Designing a minibinder against a retrotransposon beta-barrel domain

The target was an Oryza (rice) protein containing a beta-barrel domain like that of the retrovirus-related Pol polyprotein from transposon TNT 1-94. Its site comprised an exposed strand edge, an adjoining hydrophobic patch and a rim bearing several arginines.

Target sequence: MLRLFTQIQQYLMVLIALPIPRVITQPTHPLSVFGPRLERDGTVEFQLVLDSGASMHVVGDYRILREVNLFNVHSWATLPDKSQLRVVGIGVIEMDGFRIPNVSLVEGLRKNLISVSQLDRDHGLCSCFRKRMCEVMTAGGTVVGGAILEDDNLYLLRYLEVPKPDETDP

Starting binder, 71 residues: GYKLTFPVQEDGEDGKIYEYALEFATDDLMIEFLDMYFENVDEVSGDELIELINEFIEENKDDIDAEVEIN

All structures and binding effects described here were predicted by computation, and none was measured in a laboratory.

In the starting model, the binder's first strand paired with target residues Glu67 to Leu70, while its first helix lay against target Tyr62, Arg63, Arg66 and Leu70. A script chose swaps in the binder, and each step was compared with the best sequence so far, the working design.

The first step, Leu4→Tyr, was predicted to bind far worse. On the binder's pairing strand, leucine had rested against target Val68 and Leu70. With tyrosine, no reliable arrangement of the complex emerged, perhaps because the larger, more polar side chain fitted that patch poorly. The starting design stood.

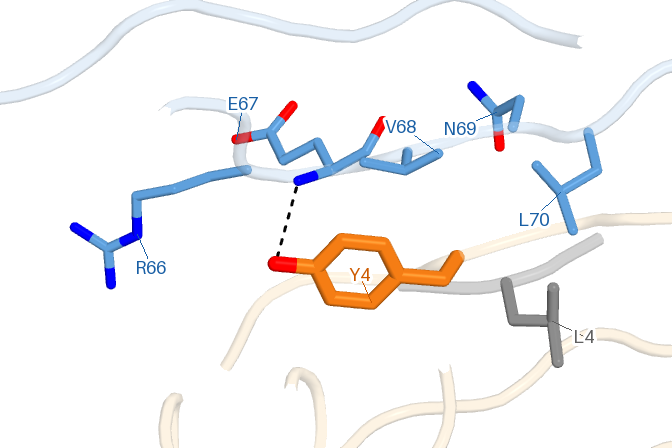
Leu4→Tyr, with the old side chain in gray, the new in orange and target residues Arg66 to Leu70 in blue. Dashes in these pictures mark polar contacts in a single prediction; the discussion ignores those that don't recur across predictions.

Pro7→Ser/Met30→Tyr was predicted to bind better and became the working design. On the strand, serine replaced proline's packing against target Asn72 with a hydrogen bond. On the helix, tyrosine preserved the contact with target Arg66 and added a hydrogen bond to the backbone of target Leu65. Either polar group could have contributed.

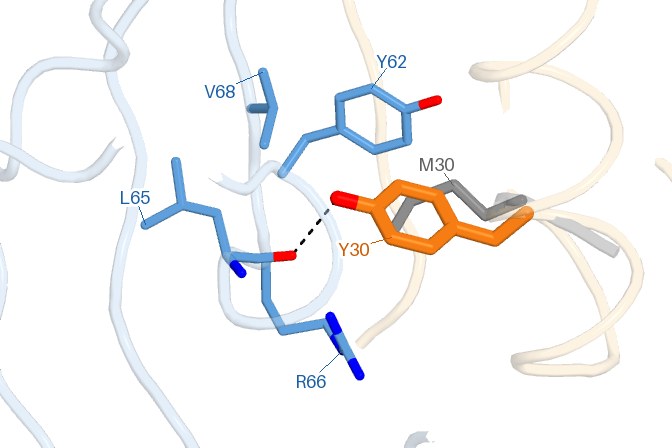
Met30→Tyr beside target Tyr62, Leu65, Arg66 and Val68, with the old binder laid onto the new pose.

Ser7→Ala left predicted binding about the same and was not adopted. Alanine still hydrogen-bonded to target Asn72 through its backbone, suggesting that the serine hydroxyl was dispensable.

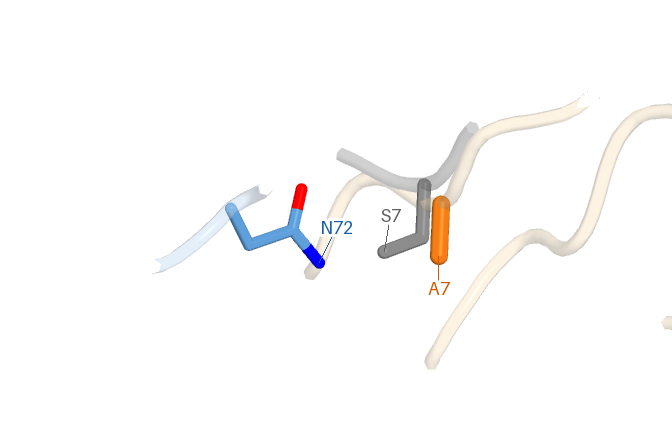
Ser7→Ala beside target Asn72.

Lys3→Asn/Ile31→Trp was predicted to destabilize the complex and was dropped. Asparagine kept the strand's backbone bond to target Val68 but lost both bonding and packing with target Glu67. Tryptophan, on the helix, touched target Arg63 as isoleucine had and also reached target Arg40. Binder Asp35 gained a salt bridge to that Arg40, but binder Asp27 lost its bridge to target Arg66 and approached the like-charged target Glu39. The cost could have come from either swap.

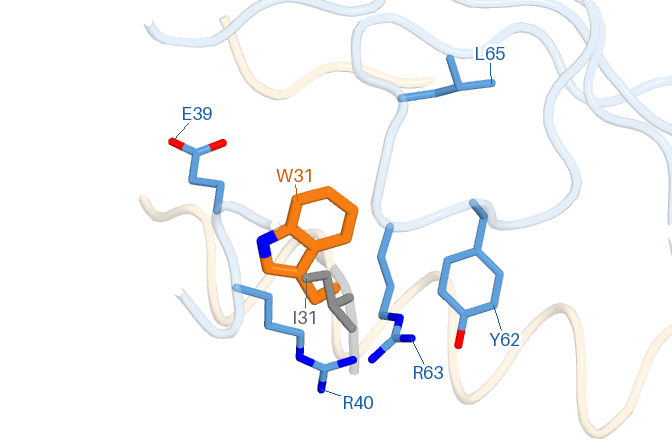
Ile31→Trp among target Glu39, Arg40, Tyr62 and Arg63.

With Phe33→Ala/Glu67→Asp, the binder was predicted to bind better, and both swaps were carried forward. Neither position, in its first helix and third strand respectively, made a steady contact with the target before or after. Binder Leu34 newly touched target Leu70, so the helix may have settled differently, although the contacts offered no firm explanation.

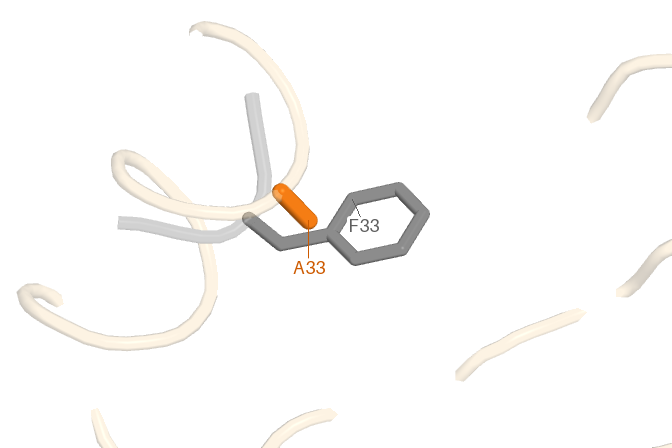
Phe33→Ala, with no target residue near enough to be drawn.

Leu4→Tyr, tried on this new background, was predicted to destabilize the complex greatly and was rejected. Tyrosine met target Val68 and Leu70 just as leucine had, but binder Leu34 lost its contact with that Leu70. The ring may have crowded the space between strand and helix.

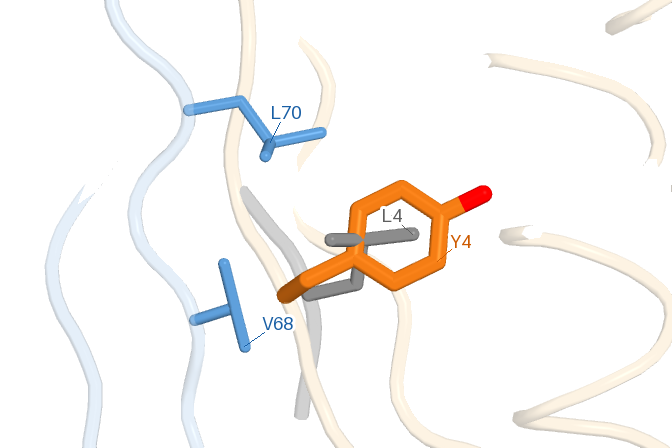
Leu4→Tyr beside target Val68 and Leu70, with the old binder laid onto the new pose.

Val8→Gln made little difference to predicted binding, and valine stayed. This strand residue had only grazed target Asn72, and glutamine found no lasting partner, so there was apparently little to lose.

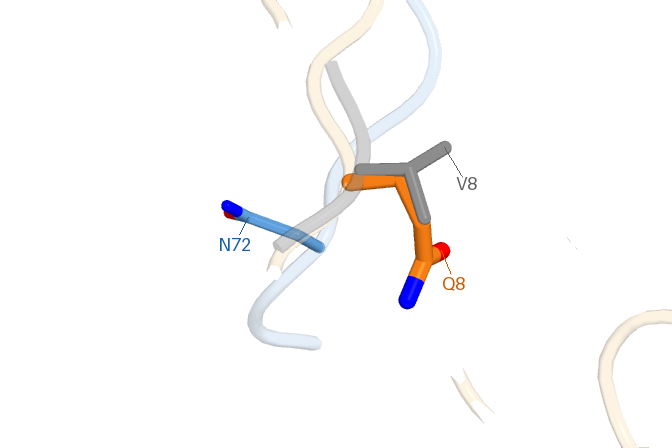
Val8→Gln near target Asn72.

Ile31→Met was predicted to bind worse and was set aside. Both side chains lay against target Arg63, while farther away binder Ser7 lost its hydrogen bond to target Asn72. The local contacts did not explain the decline, though flexible methionine may have been costlier to hold in place.

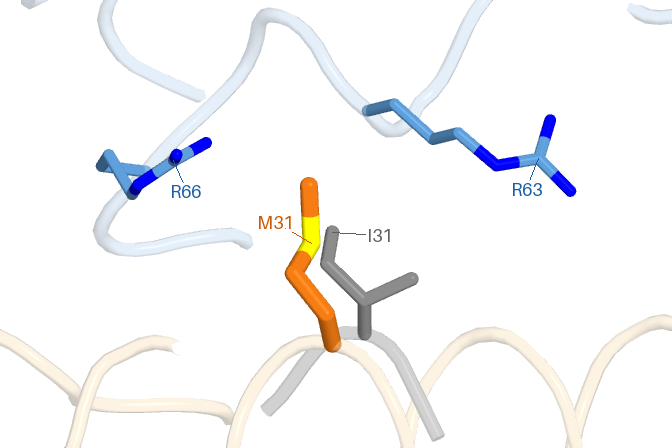
Ile31→Met beside target Arg63 and Arg66.

The next step, Asp27→Glu, was predicted to stabilize the complex and entered the working design. Both acids formed a salt bridge from the helix to target Arg66. Since partner and charge were unchanged, glutamate's extra methylene plausibly let the pair meet with less strain.

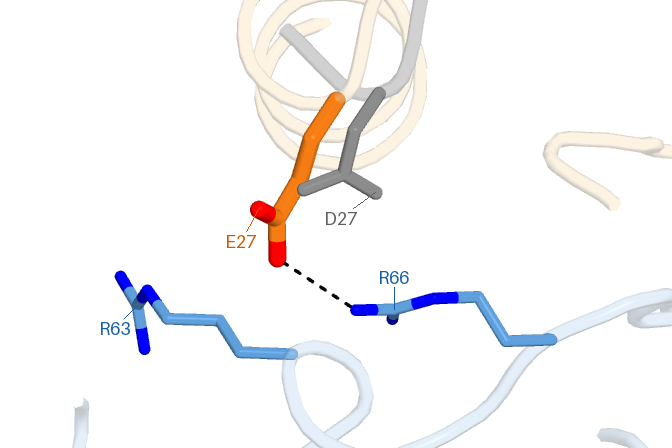
Asp27→Glu beside target Arg63 and Arg66.

Leu4→Phe/Phe38→Trp was predicted to bind far worse and was discarded. The new strand phenylalanine retained leucine's contacts with target Val68 and Leu70. On the helix, Phe38 had nestled among target Tyr62, Leu70, Val88 and Leu105; tryptophan gave up Val88 and reached target Phe34. Binder Thr5 and Tyr30 gained contacts, but binder Glu27 lost its salt bridge and binder Leu34 left target Leu70. Excess bulk at either position was a plausible cause.

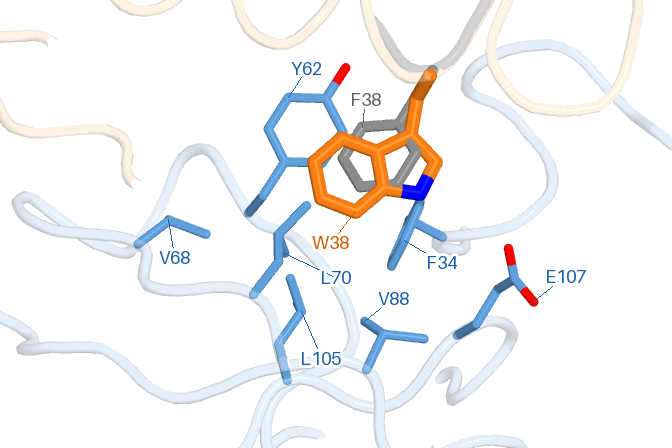
Phe38→Trp among target Phe34, Tyr62, Leu70, Val88 and Leu105, with the old binder laid onto the new pose.

A large destabilization was predicted for Thr5→Tyr/Phe6→Trp, which was not kept. Tyrosine exchanged threonine's hydrogen bond to target Asn69 for packing against target Glu67 and Asn69, while tryptophan, like phenylalanine, touched target Leu70. The binder shifted: its Ser7 gained backbone bonds to target Leu70 and Asn72, its Lys3 lost the one to target Val68, and its Leu34 parted from target Leu70. The larger rings together seemed to disturb the strand pairing.

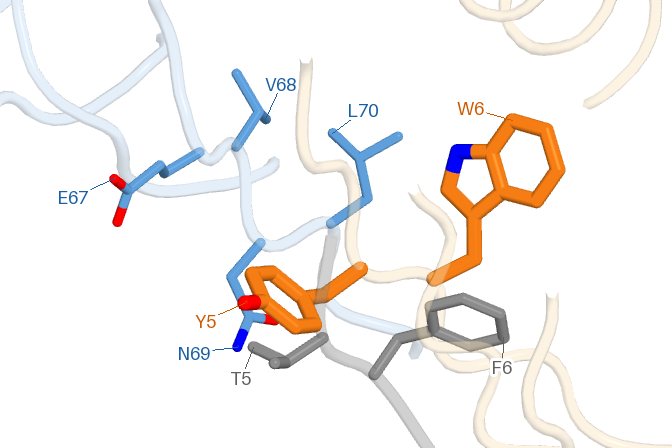
Thr5→Tyr/Phe6→Trp along target Glu67, Val68, Asn69 and Leu70.

Lys3→Glu/Ser7→Ala was predicted to bind worse, leaving the working design unchanged. Glutamate maintained the backbone pairing but put a negative charge near target Glu67, against which lysine had packed. Alanine this time lost the backbone bond to target Asn72. Because Ser7→Ala alone had been neutral on an earlier background, repulsion was the likelier, though unproven, cause.

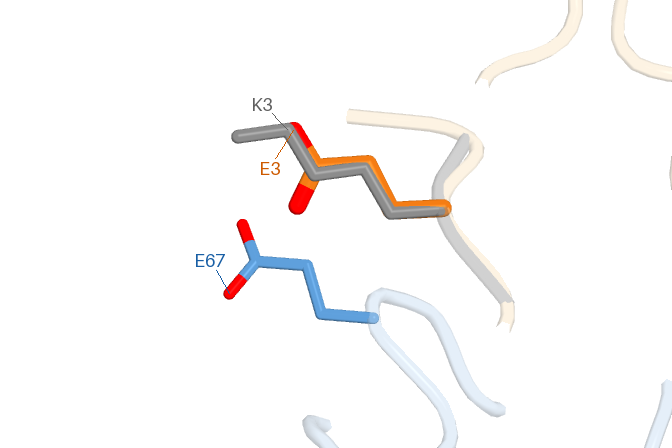
Lys3→Glu beside target Glu67, with the old binder laid onto the new pose.

For Leu34→Trp/Asp35→Met, far worse binding was predicted, and neither helix swap survived. Leucine had touched target Tyr62 and Leu70, and aspartate had hydrogen-bonded to that tyrosine. The variant could not be placed reliably on the target, so crowding and the loss of a polar partner remained only possible reasons.

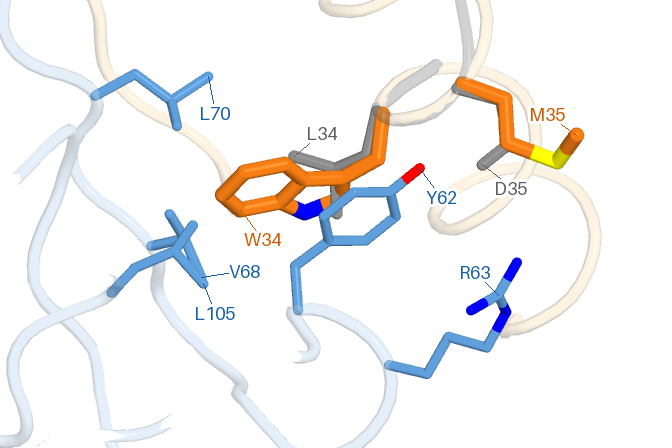
Leu34→Trp/Asp35→Met near target Tyr62, Arg63 and Leu70, with the variant laid onto the earlier design's pose.

Tyr30→Leu was predicted to destabilize the complex severely, so tyrosine remained. Leucine still leaned on target Arg66 but had no hydroxyl to offer the backbone of target Leu65. New packing by binder Leu34 on target Val68 and binder Asp35 on target Tyr62 did not compensate. This pointed to the value of tyrosine's hydrogen bond, its ring, or both.

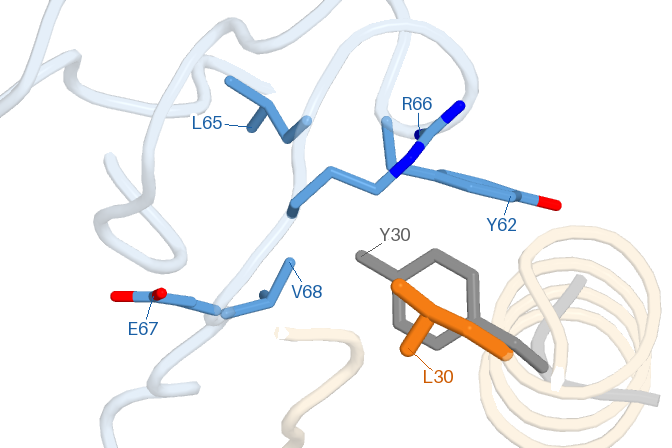
Tyr30→Leu among target Tyr62, Leu65, Arg66 and Val68.

Phe6→Met/Val8→Met was predicted to bind worse and was passed over. Binder position 6 still touched target Leu70, while position 8 lost its faint contact with target Asn72. Given the earlier tolerance of glutamine at 8, the loss of the flat, rigid ring at 6 seemed the more probable cause.

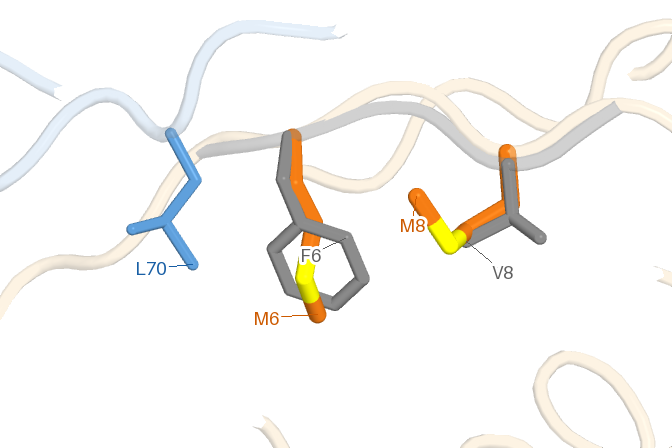
Phe6→Met/Val8→Met near target Leu70, with the old binder laid onto the new pose.

Phe38→Ile/Asp42→Glu greatly destabilized the predicted complex and was rejected. Isoleucine held on to target Tyr62 and Val88 but no longer reached target Leu70 or Leu105. Farther along the helix, glutamate preserved aspartate's salt bridge to target Arg86 and added packing and a hydrogen bond with target His74. Binder Tyr30 also stopped packing against target Arg66. Poorer coverage of the hydrophobic patch may have outweighed the polar gains.

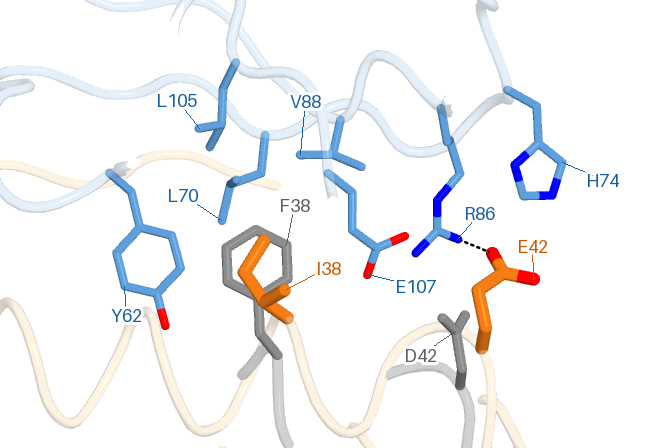
Phe38→Ile/Asp42→Glu among target Tyr62, Leu70, His74, Arg86, Val88 and Leu105.

Leu4→Val was predicted to bind about equally well, and leucine was retained. Valine lost touch with target Val68 but still met target Leu70. This position apparently tolerated a smaller aliphatic group much more readily than a tyrosine ring.

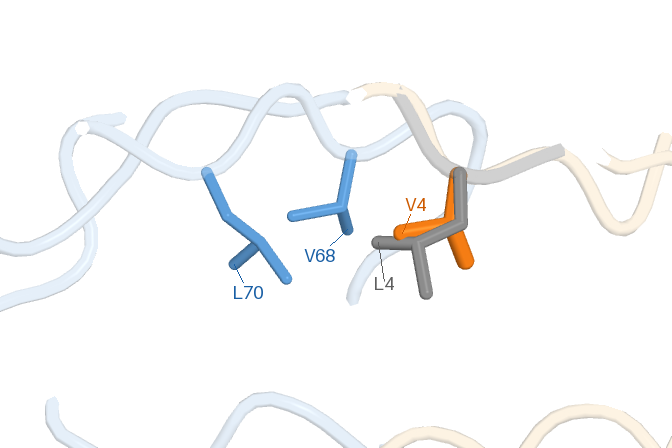
Leu4→Val beside target Val68 and Leu70.

Thr5→Ser/Val8→Ile left predicted stability essentially unchanged and was not taken up. Serine reproduced threonine's backbone pairing and its hydrogen bond to target Asn69, suggesting that the methyl group mattered little. Isoleucine, replacing the marginal valine, had no steady contact with the target.

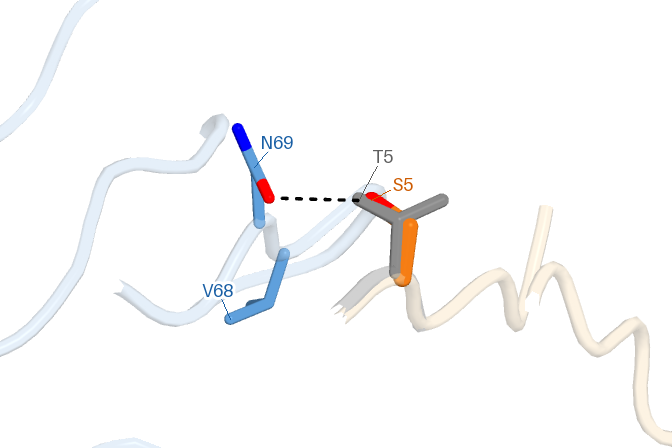
Thr5→Ser beside target Val68 and Asn69.

The best design overall carried Pro7→Ser/Asp27→Glu/Met30→Tyr/Phe33→Ala/Glu67→Asp. It was predicted to bind far better than the starting binder, and its interface was modelled with confidence.

Final sequence: GYKLTFSVQEDGEDGKIYEYALEFATEDLYIEALDMYFENVDEVSGDELIELINEFIEENKDDIDADVEIN

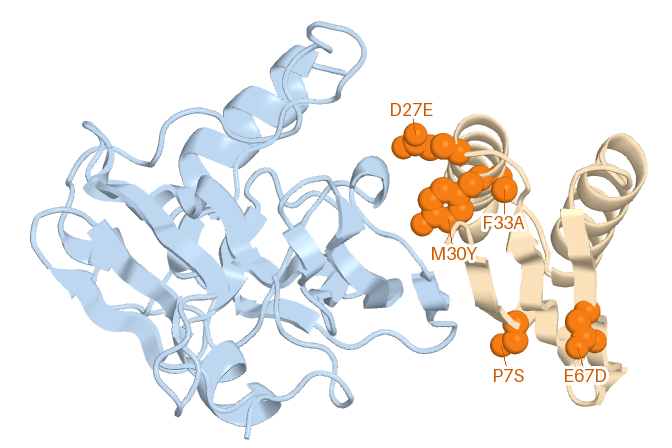
The whole final complex, with the target in pale blue, the binder in pale orange and side chains that differ from the start as orange spheres.

Taken together, the predictions favored a binder strand paired with the target's edge from Glu67 to Leu70. Along the binder strand they favored lysine at 3, a modest aliphatic side chain at 4, a small hydroxyl-bearing residue at 5 for target Asn69, and phenylalanine at 6 against target Leu70. Serine or alanine served at 7, and position 8 appeared to matter little.

On the binder helix, they favored Leu34, Tyr37 and Phe38 over the hydrophobic patch around target Leu70, although Tyr37 was never varied. Around that core, binder Glu27 and Asp42 paired with target Arg66 and Arg86, binder Ile31 rested on target Arg63, and binder Tyr30 and Asp35 hydrogen-bonded to the target's Leu65 backbone and Tyr62, respectively. Single swaps argued against tyrosine at 4, leucine at 30 and methionine at 31. Paired swaps argued, less specifically, against an acid facing target Glu67, larger rings on the pairing strand, tryptophan at 31, 34 or 38, and a side chain at 38 too short to span the patch.